# Side-chain changes in a minibinder against SigW

The target is the ECF RNA polymerase sigma factor SigW from Bacillota.

Target sequence: MDFSDEQLINMSVKGDASAFGVLVERYQNKAYAISVKIVQNHDDALDCVQDSFIKAFRSLSTFNFQSSFNTWLYRIVTNTSLDLLRKNKKYQSNIPIEKPLSGDDDDDYFIQIEDRKADVENIAISNQTVIAVREAISQLSEDLKKVIILFEIEQFSLIEVSDILNIPVGTVKSRLFRAREKLAILLKDKELF

Starting binder sequence: MDDDDDDDDDDEKRIARYMIVKLLLAQLFFATLVEEGRADEEERKRHREILKEYRELKKKYFN

Structure prediction before any mutation:
Amino acid sequence: MDFSDEQLINMSVKGDASAFGVLVERYQNKAYAISVKIVQNHDDALDCVQDSFIKAFRSLSTFNFQSSFNTWLYRIVTNTSLDLLRKNKKYQSNIPIEKPLSGDDDDDYFIQIEDRKADVENIAISNQTVIAVREAISQLSEDLKKVIILFEIEQFSLIEVSDILNIPVGTVKSRLFRAREKLAILLKDKELF
Amino acid sequence: MDDDDDDDDDDEKRIARYMIVKLLLAQLFFATLVEEGRADEEERKRHREILKEYRELKKKYFN
Repeated sequence: MDFSDEQLINMSVKGDASAFGVLVERYQNKAYAISVKIVQNHDDALDCVQDSFIKAFRSLSTFNFQSSFNTWLYRIVTNTSLDLLRKNKKYQSNIPIEKPLSGDDDDDYFIQIEDRKADVENIAISNQTVIAVREAISQLSEDLKKVIILFEIEQFSLIEVSDILNIPVGTVKSRLFRAREKLAILLKDKELF
Repeated sequence: MDDDDDDDDDDEKRIARYMIVKLLLAQLFFATLVEEGRADEEERKRHREILKEYRELKKKYFN
């Protein structure tokens, strides 16, 4: 019988580390998906996810059940990832541009190349567009970047984004509008249109 | 009279620009699924359709 998040949280607070392990298994993939789009680096995203679950565990006794556990956790993930991104801005000129190629041998978006030359060319064209969009997102302010990643890319609802970021839904909507306007300028400068 | 009717065309270009941004963000989402090894056949088809829609809008309004 599967335990609810509430049951697992209560068990974890009482000292059952295995119960927290179930929460990690439940949420680690989405936590990674959020983090990797913010930090744009696989190894950094893995570190952020680990740090986030450590922070979540340390703060778990303060979780008050008035919000869902996943939105509370994803707030920690988002903030941890942005903290690392701020740290990496000191060195950013070298790293984010090259990471979309993601390892030479087994890059995720190159894995299907073995099929056809036409598939390789289509993947290369898609990669050029993806690189430009990722670069444009990286140039947004943190407030605009958060809402674009959570709503447009990770497909959270407006209410979920509002809960994750602890801001009013109206603020989510206005930031999305401004983020799209800035992205339009940045993507035009990259000649995508 | 080339530019006198451009008010409607300028609105269409503004809407097309907005649509292109949304298509490029959607393309990033599906490309990320492919990159992570998580895309099924339907999601790969959506990715190709989004790229096609982007190129058609770009050609029509921006060359």

All structures and outcomes described here are computed predictions, and none has been tested experimentally.

## 1. Leu25Met and Glu35Trp

Changing the starting binder's first helix by Leu25Met and Glu35Trp is strongly disfavored by the calculation. Originally, Leu25 sits among target Ile137, Ile148, Glu152 and Leu183, while Glu35 forms a salt bridge with target Arg134. The variant cannot be placed reliably, so its contacts are unknown and neither change can be singled out.

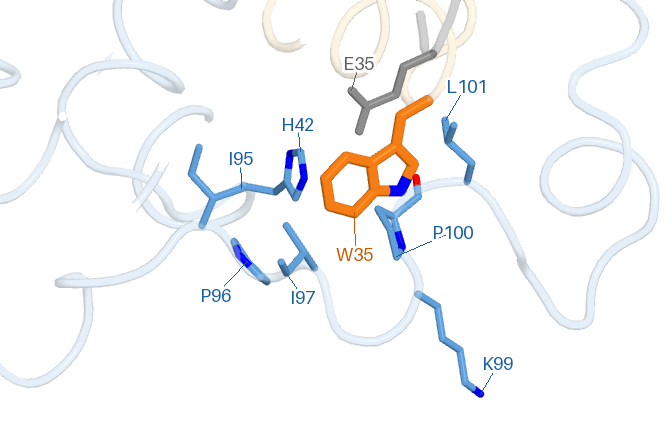
Glu35Trp with target His42, Ile95, Pro96 and Pro100, showing the old side chain in gray, the new one in orange and target residues in blue. In every panel, a dashed line is a polar contact in that particular model; a bond that most other predictions lack is treated as absent in the text.

## 2. Lys22Ala and Leu28Phe

Lys22Ala and Leu28Phe, both in the first helix, are predicted to be tolerated, with no clear gain. Alanine removes a positive charge near target Arg180, and phenylalanine keeps the leucine's contacts with target Val130, Val133, Arg134 and Ile153. Elsewhere the binder gains contacts with target Asn122, Ile125 and Glu181 but loses its Glu35 salt bridge. Neither change is kept.

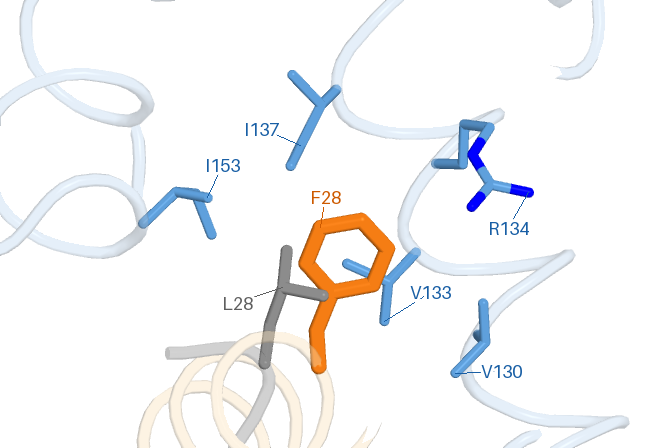
Leu28Phe with target Val130, Val133, Arg134 and Ile153.

## 3. Gln27Arg and Glu35Ile

The design with Gln27Arg and Glu35Ile is a poorer predicted binder than the start. In the first helix, Gln27 originally hydrogen-bonds to target Ser126, and Glu35 pairs with target Arg134. Both changes make the binder more positive, but the modelled placement is too uncertain to show whether that matters.

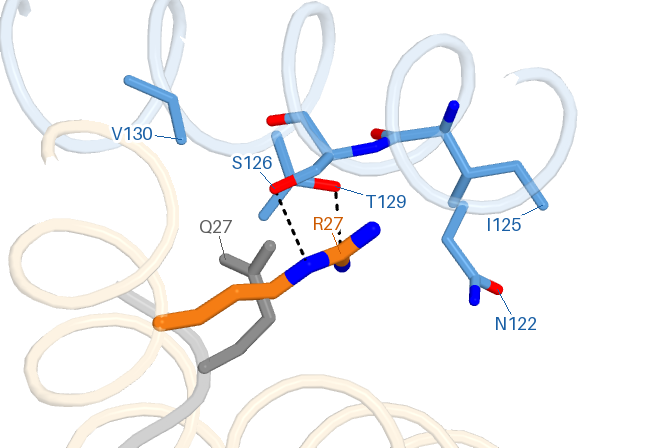
Gln27Arg with target Ile125, Ser126 and Thr129.

## 4. Leu25Arg and Glu35Phe

Leu25Arg with Glu35Phe is predicted to be severely damaging to the starting design. No dependable arrangement of the complex emerges. Burying a charge among target Ile137, Ile148 and Leu183 is plausibly costly even with target Glu152 nearby, although replacing the binder's glutamate may also contribute.

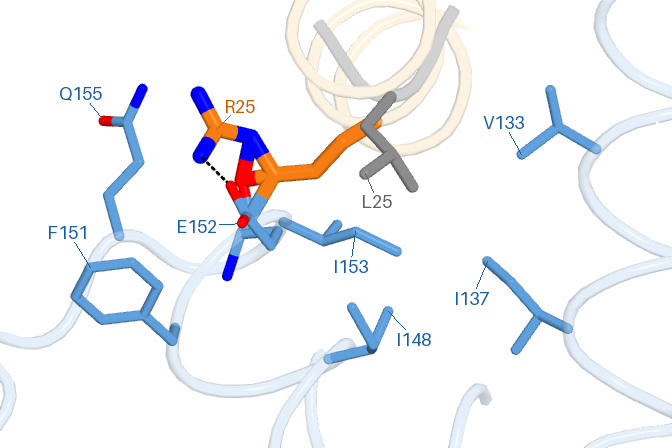
Leu25Arg with target Ile137, Ile148 and Glu152.

## 5. Leu25Ala and Glu35Arg

Relative to the start, Leu25Ala and Glu35Arg are computed to be highly unfavorable. The new contacts are unresolved, but the old ones suggest possible causes. Alanine would leave the leucine's hydrophobic site underfilled, and arginine would put a like charge beside target Arg134.

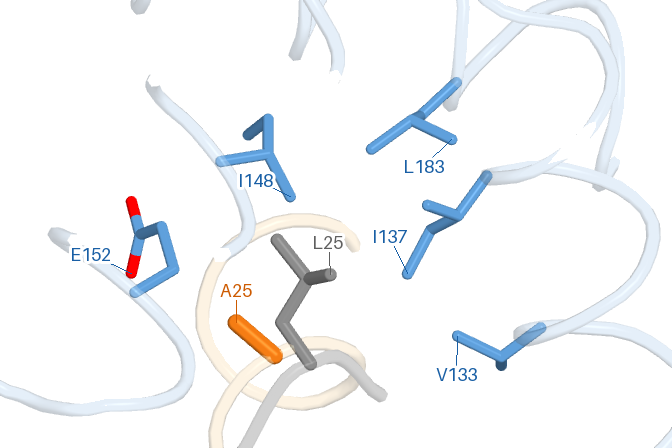
Leu25Ala laid onto the earlier design's pose, with target Ile137, Ile148 and Leu183.

## 6. Leu25Met and Glu35Gly

The calculation disfavors Leu25Met with Glu35Gly against the start. The binder's position is again uncertain. Flexible methionine may fit the hydrophobic site less well than leucine, and glycine tends to weaken helices. Design 1 shares Leu25Met and fares worse, suggesting that tryptophan costs more than glycine at binder position 35 in this background.

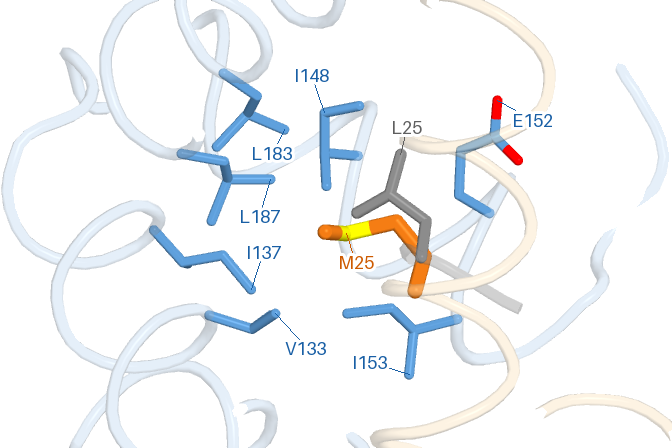
Leu25Met with target Ile137, Ile148, Glu152 and Leu183.

## 7. Lys22Arg and Leu28Lys

Lys22Arg and Leu28Lys give a much poorer predicted binder than the start. The model settles on no trustworthy placement. Arginine retains the positive charge near target Arg180, while lysine brings another to the site formed by target Val130, Val133, Arg134 and Ile153. Since phenylalanine is tolerated there in design 2, that site probably prefers a nonpolar partner.

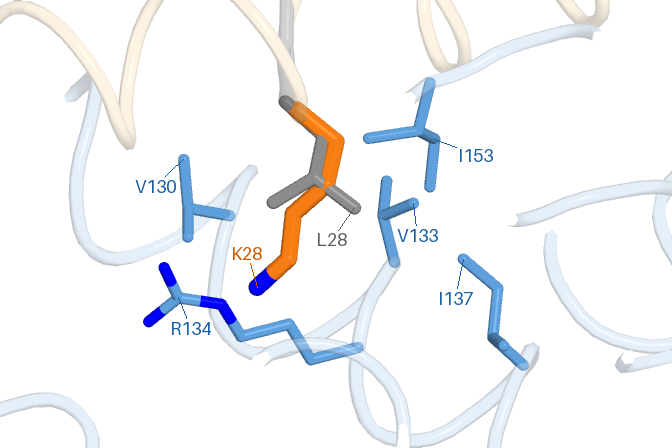
Leu28Lys laid onto the earlier design's pose, with target Val130, Val133, Arg134 and Ile153.

## 8. Ile20Val and Glu35Tyr

Ile20Val together with Glu35Tyr is computed to be unfavorable compared with the start. Ile20, in the binder's first helix, originally rests against target Phe193. Valine offers less nonpolar surface, and tyrosine lacks the glutamate's charge, but without a reliable structure the cause remains open.

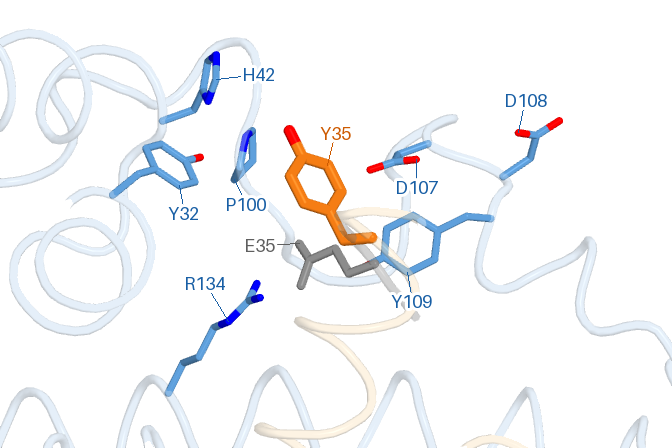
Glu35Tyr with target Tyr32, His42, Tyr109 and Arg134.

## 9. Leu25Tyr and Lys58Leu

Leu25Tyr and Lys58Leu are heavily disfavored by the calculation relative to the start. Lys58, in the binder's second helix, originally lies against target Leu192 and Phe193. The variant's contacts cannot be assigned, though tyrosine may be too bulky and polar for the site that holds binder Leu25.

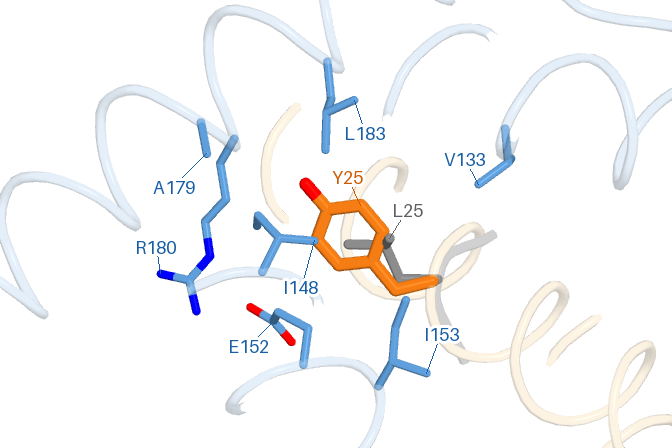
Leu25Tyr with target Ile148, Glu152, Arg180 and Leu183.

## 10. Arg17Gln and Lys58Met

Arg17Gln with Lys58Met is predicted to be damaging, leaving the start as the best design so far. Arg17, in the binder's first helix, originally contacts target Ala184 and Phe193, so both changes alter partners of the target's terminal phenylalanine. The variant's placement is too doubtful to explain the loss.

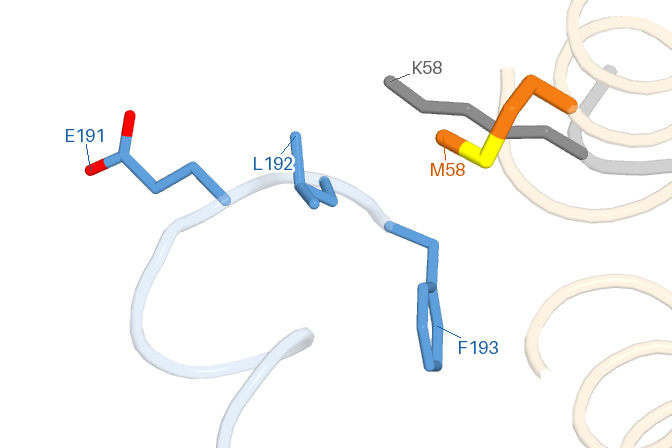
Lys58Met with target Glu191, Leu192 and Phe193.

## 11. Phe29Arg and Lys58Val

Phe29Arg and Lys58Val give a much better predicted binder than the start. In the first helix, Phe29 contacts target Ile153 and Gln155, whereas Arg29 keeps only Gln155. Binder Val58 retains target Phe193 but leaves Leu192. The binder shifts, bringing its Leu24 against target Leu187 and its Ala31 against target Val130, and its Gln27 loses the hydrogen bond to target Ser126.

Arginine may suit the polar surroundings of target Gln155, and valine the ring of target Phe193, but their contributions cannot be separated. Both changes are carried forward.

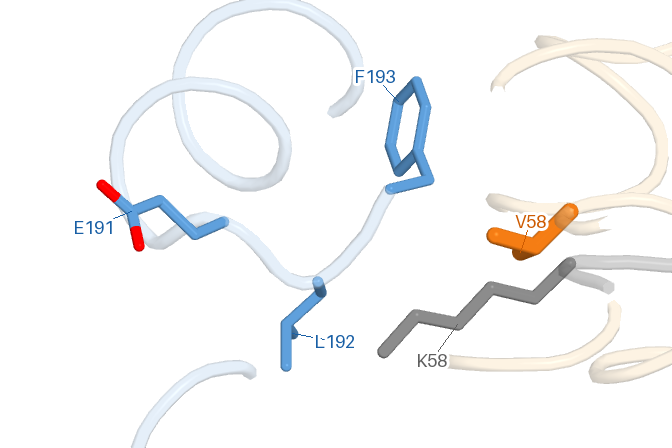
Lys58Val with target Glu191, Leu192 and Phe193.

## 12. Arg17Lys and Arg44Phe

Adding Arg17Lys and Arg44Phe to design 11 is computed to be roughly neutral. Binder Lys17 keeps target Phe193, loses Ala184 and lies near the like charge of target Lys188. In the second helix, Phe44 meets target Ile113 and Arg116, where Arg44 had no lasting partner. The effects may cancel or may each be small, and neither change is kept.

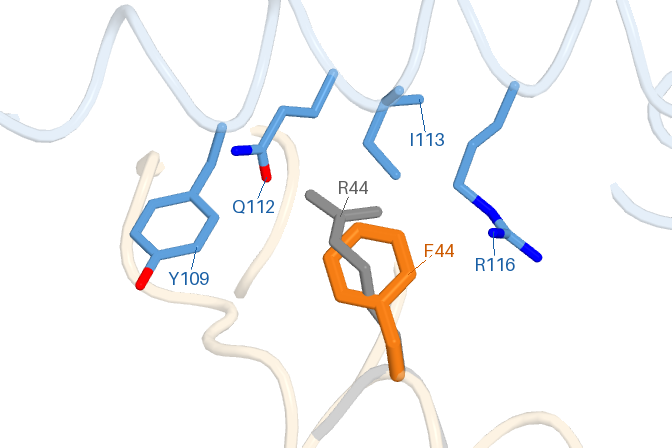
Arg44Phe with target Tyr109, Ile113 and Arg116, the old binder being laid onto the new pose.

## 13. Leu24Val and Gln27Asp

Leu24Val and Gln27Asp, both in the first helix, are disfavored by the calculation against design 11. Leu24 reaches target Leu187, Leu192 and Phe193, while the shorter valine meets target Thr129 and Val133 instead. Gln27 only grazes target Thr129, and Asp27 lies against target Ile125.

Despite new contacts from binder Lys22 and Leu51, binder Arg17, Thr32 and Val58 lose target Ala184, Lys37 and Phe193, respectively. Poorer coverage of the target's C-terminal end may explain the result.

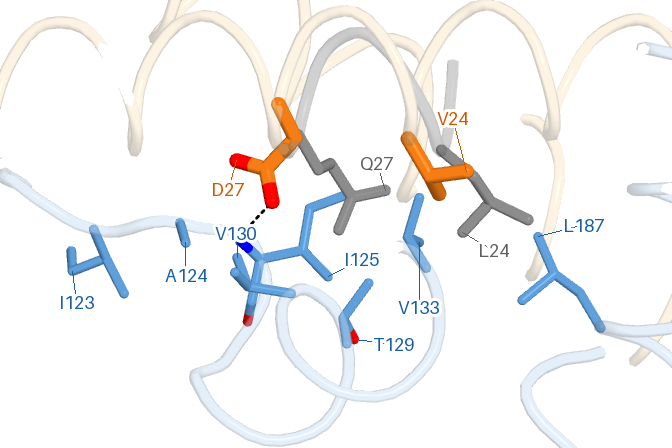
Leu24Val and Gln27Asp with target Ile125, Thr129, Val133 and Leu187.

## 14. Ile20Val and Arg29His

Ile20Val with Arg29His gives a poorer predicted binder than design 11, still the best design so far. Val20 keeps the contact with target Phe193, and His29 trades target Gln155 for Ile153. The binder shifts, and its Leu24, Leu28 and Ala31 lose target Leu187, Ile153 and Val130, respectively. Its Leu24 now meets target Thr129, and its Gln27 hydrogen-bonds to target Ser126 and Thr129, but these gains apparently do not repay the lost nonpolar packing.

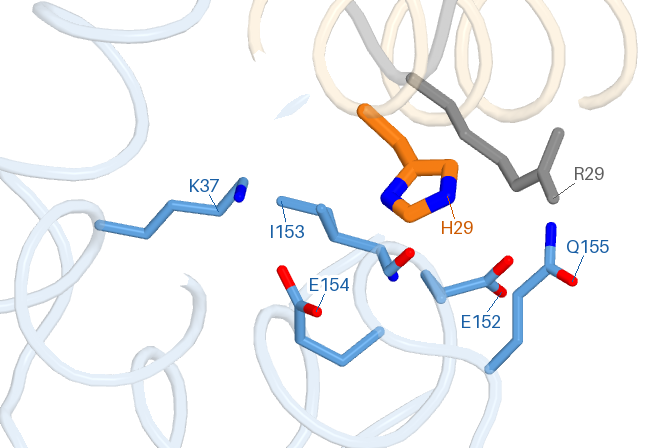
Arg29His with target Glu152, Ile153, Glu154 and Gln155.

## 15. Tyr18Asp and Thr32Tyr

Tyr18Asp and Thr32Tyr, both in the first helix, are predicted to be advantageous over design 11. Tyr18 lies against target Glu181, whereas Asp18 forms a salt bridge with target Arg180. Tyr32 keeps the threonine's contact with target Lys37, extends to target Ile153 and hydrogen-bonds to target Arg134.

Binder Lys22 now touches target Arg180, binder His47 and Leu51 engage target Ala124, and binder Glu35 loses its salt bridge. Charge pairing and the longer aromatic side chain could each help, and both changes are kept.

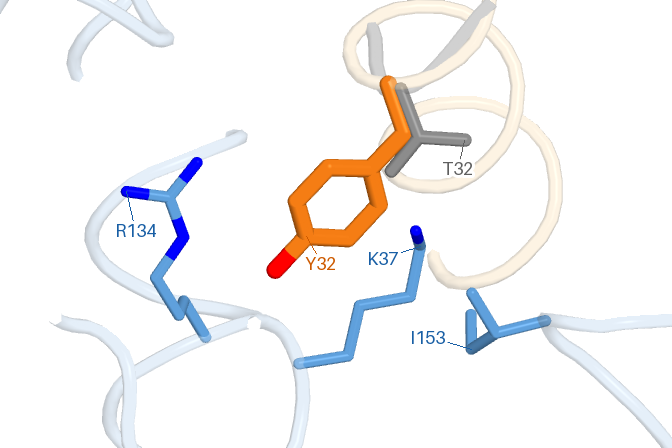
Thr32Tyr with target Lys37, Arg134 and Ile153.

## What the predictions favor against SigW

The best design overall is design 15, which carries Tyr18Asp, Phe29Arg, Thr32Tyr and Lys58Val and is a far better predicted binder than the start.

Final binder sequence: MDDDDDDDDDDEKRIARDMIVKLLLAQLRFAYLVEEGRADEEERKRHREILKEYRELVKKYFN

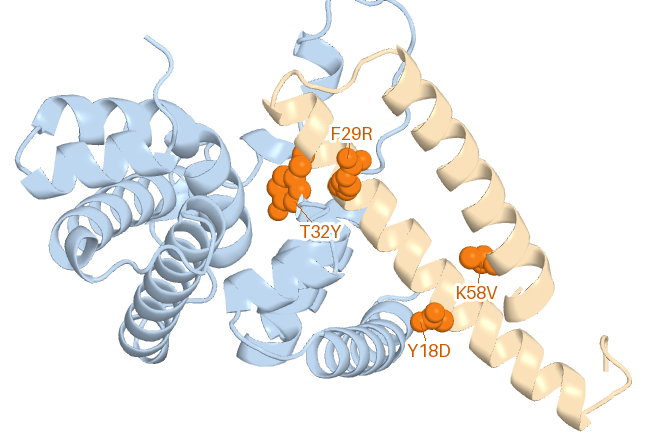
The final complex, with the target in pale blue, the binder in pale orange and side chains that differ from the start as orange spheres.

The predictions favor a nonpolar face on the binder's first helix. Leu25 sits among target Ile137, Ile148 and Leu183, Leu24 reaches target Leu187 and Leu192, and leucine or phenylalanine at position 28 covers target Val133 and Ile153. Binder Ile20, Val58 and Phe62 gather around target Phe193.

Around this core, the favored binder has an acid at 18 facing target Arg180, arginine at 29 beside target Gln155, and tyrosine at 32 reaching target Lys37 and Arg134. The evidence supports pairs, Arg29 with Val58 and Asp18 with Tyr32, rather than individual changes.

The predictions argue against replacing binder Leu25, placing lysine at 28, or shortening Ile20 or Leu24, although each is tried only alongside another change. Every design that replaces binder Glu35 is also disfavored, yet its salt bridge disappears without a net penalty in designs 2 and 15, so that contact alone does not explain the preference for glutamate.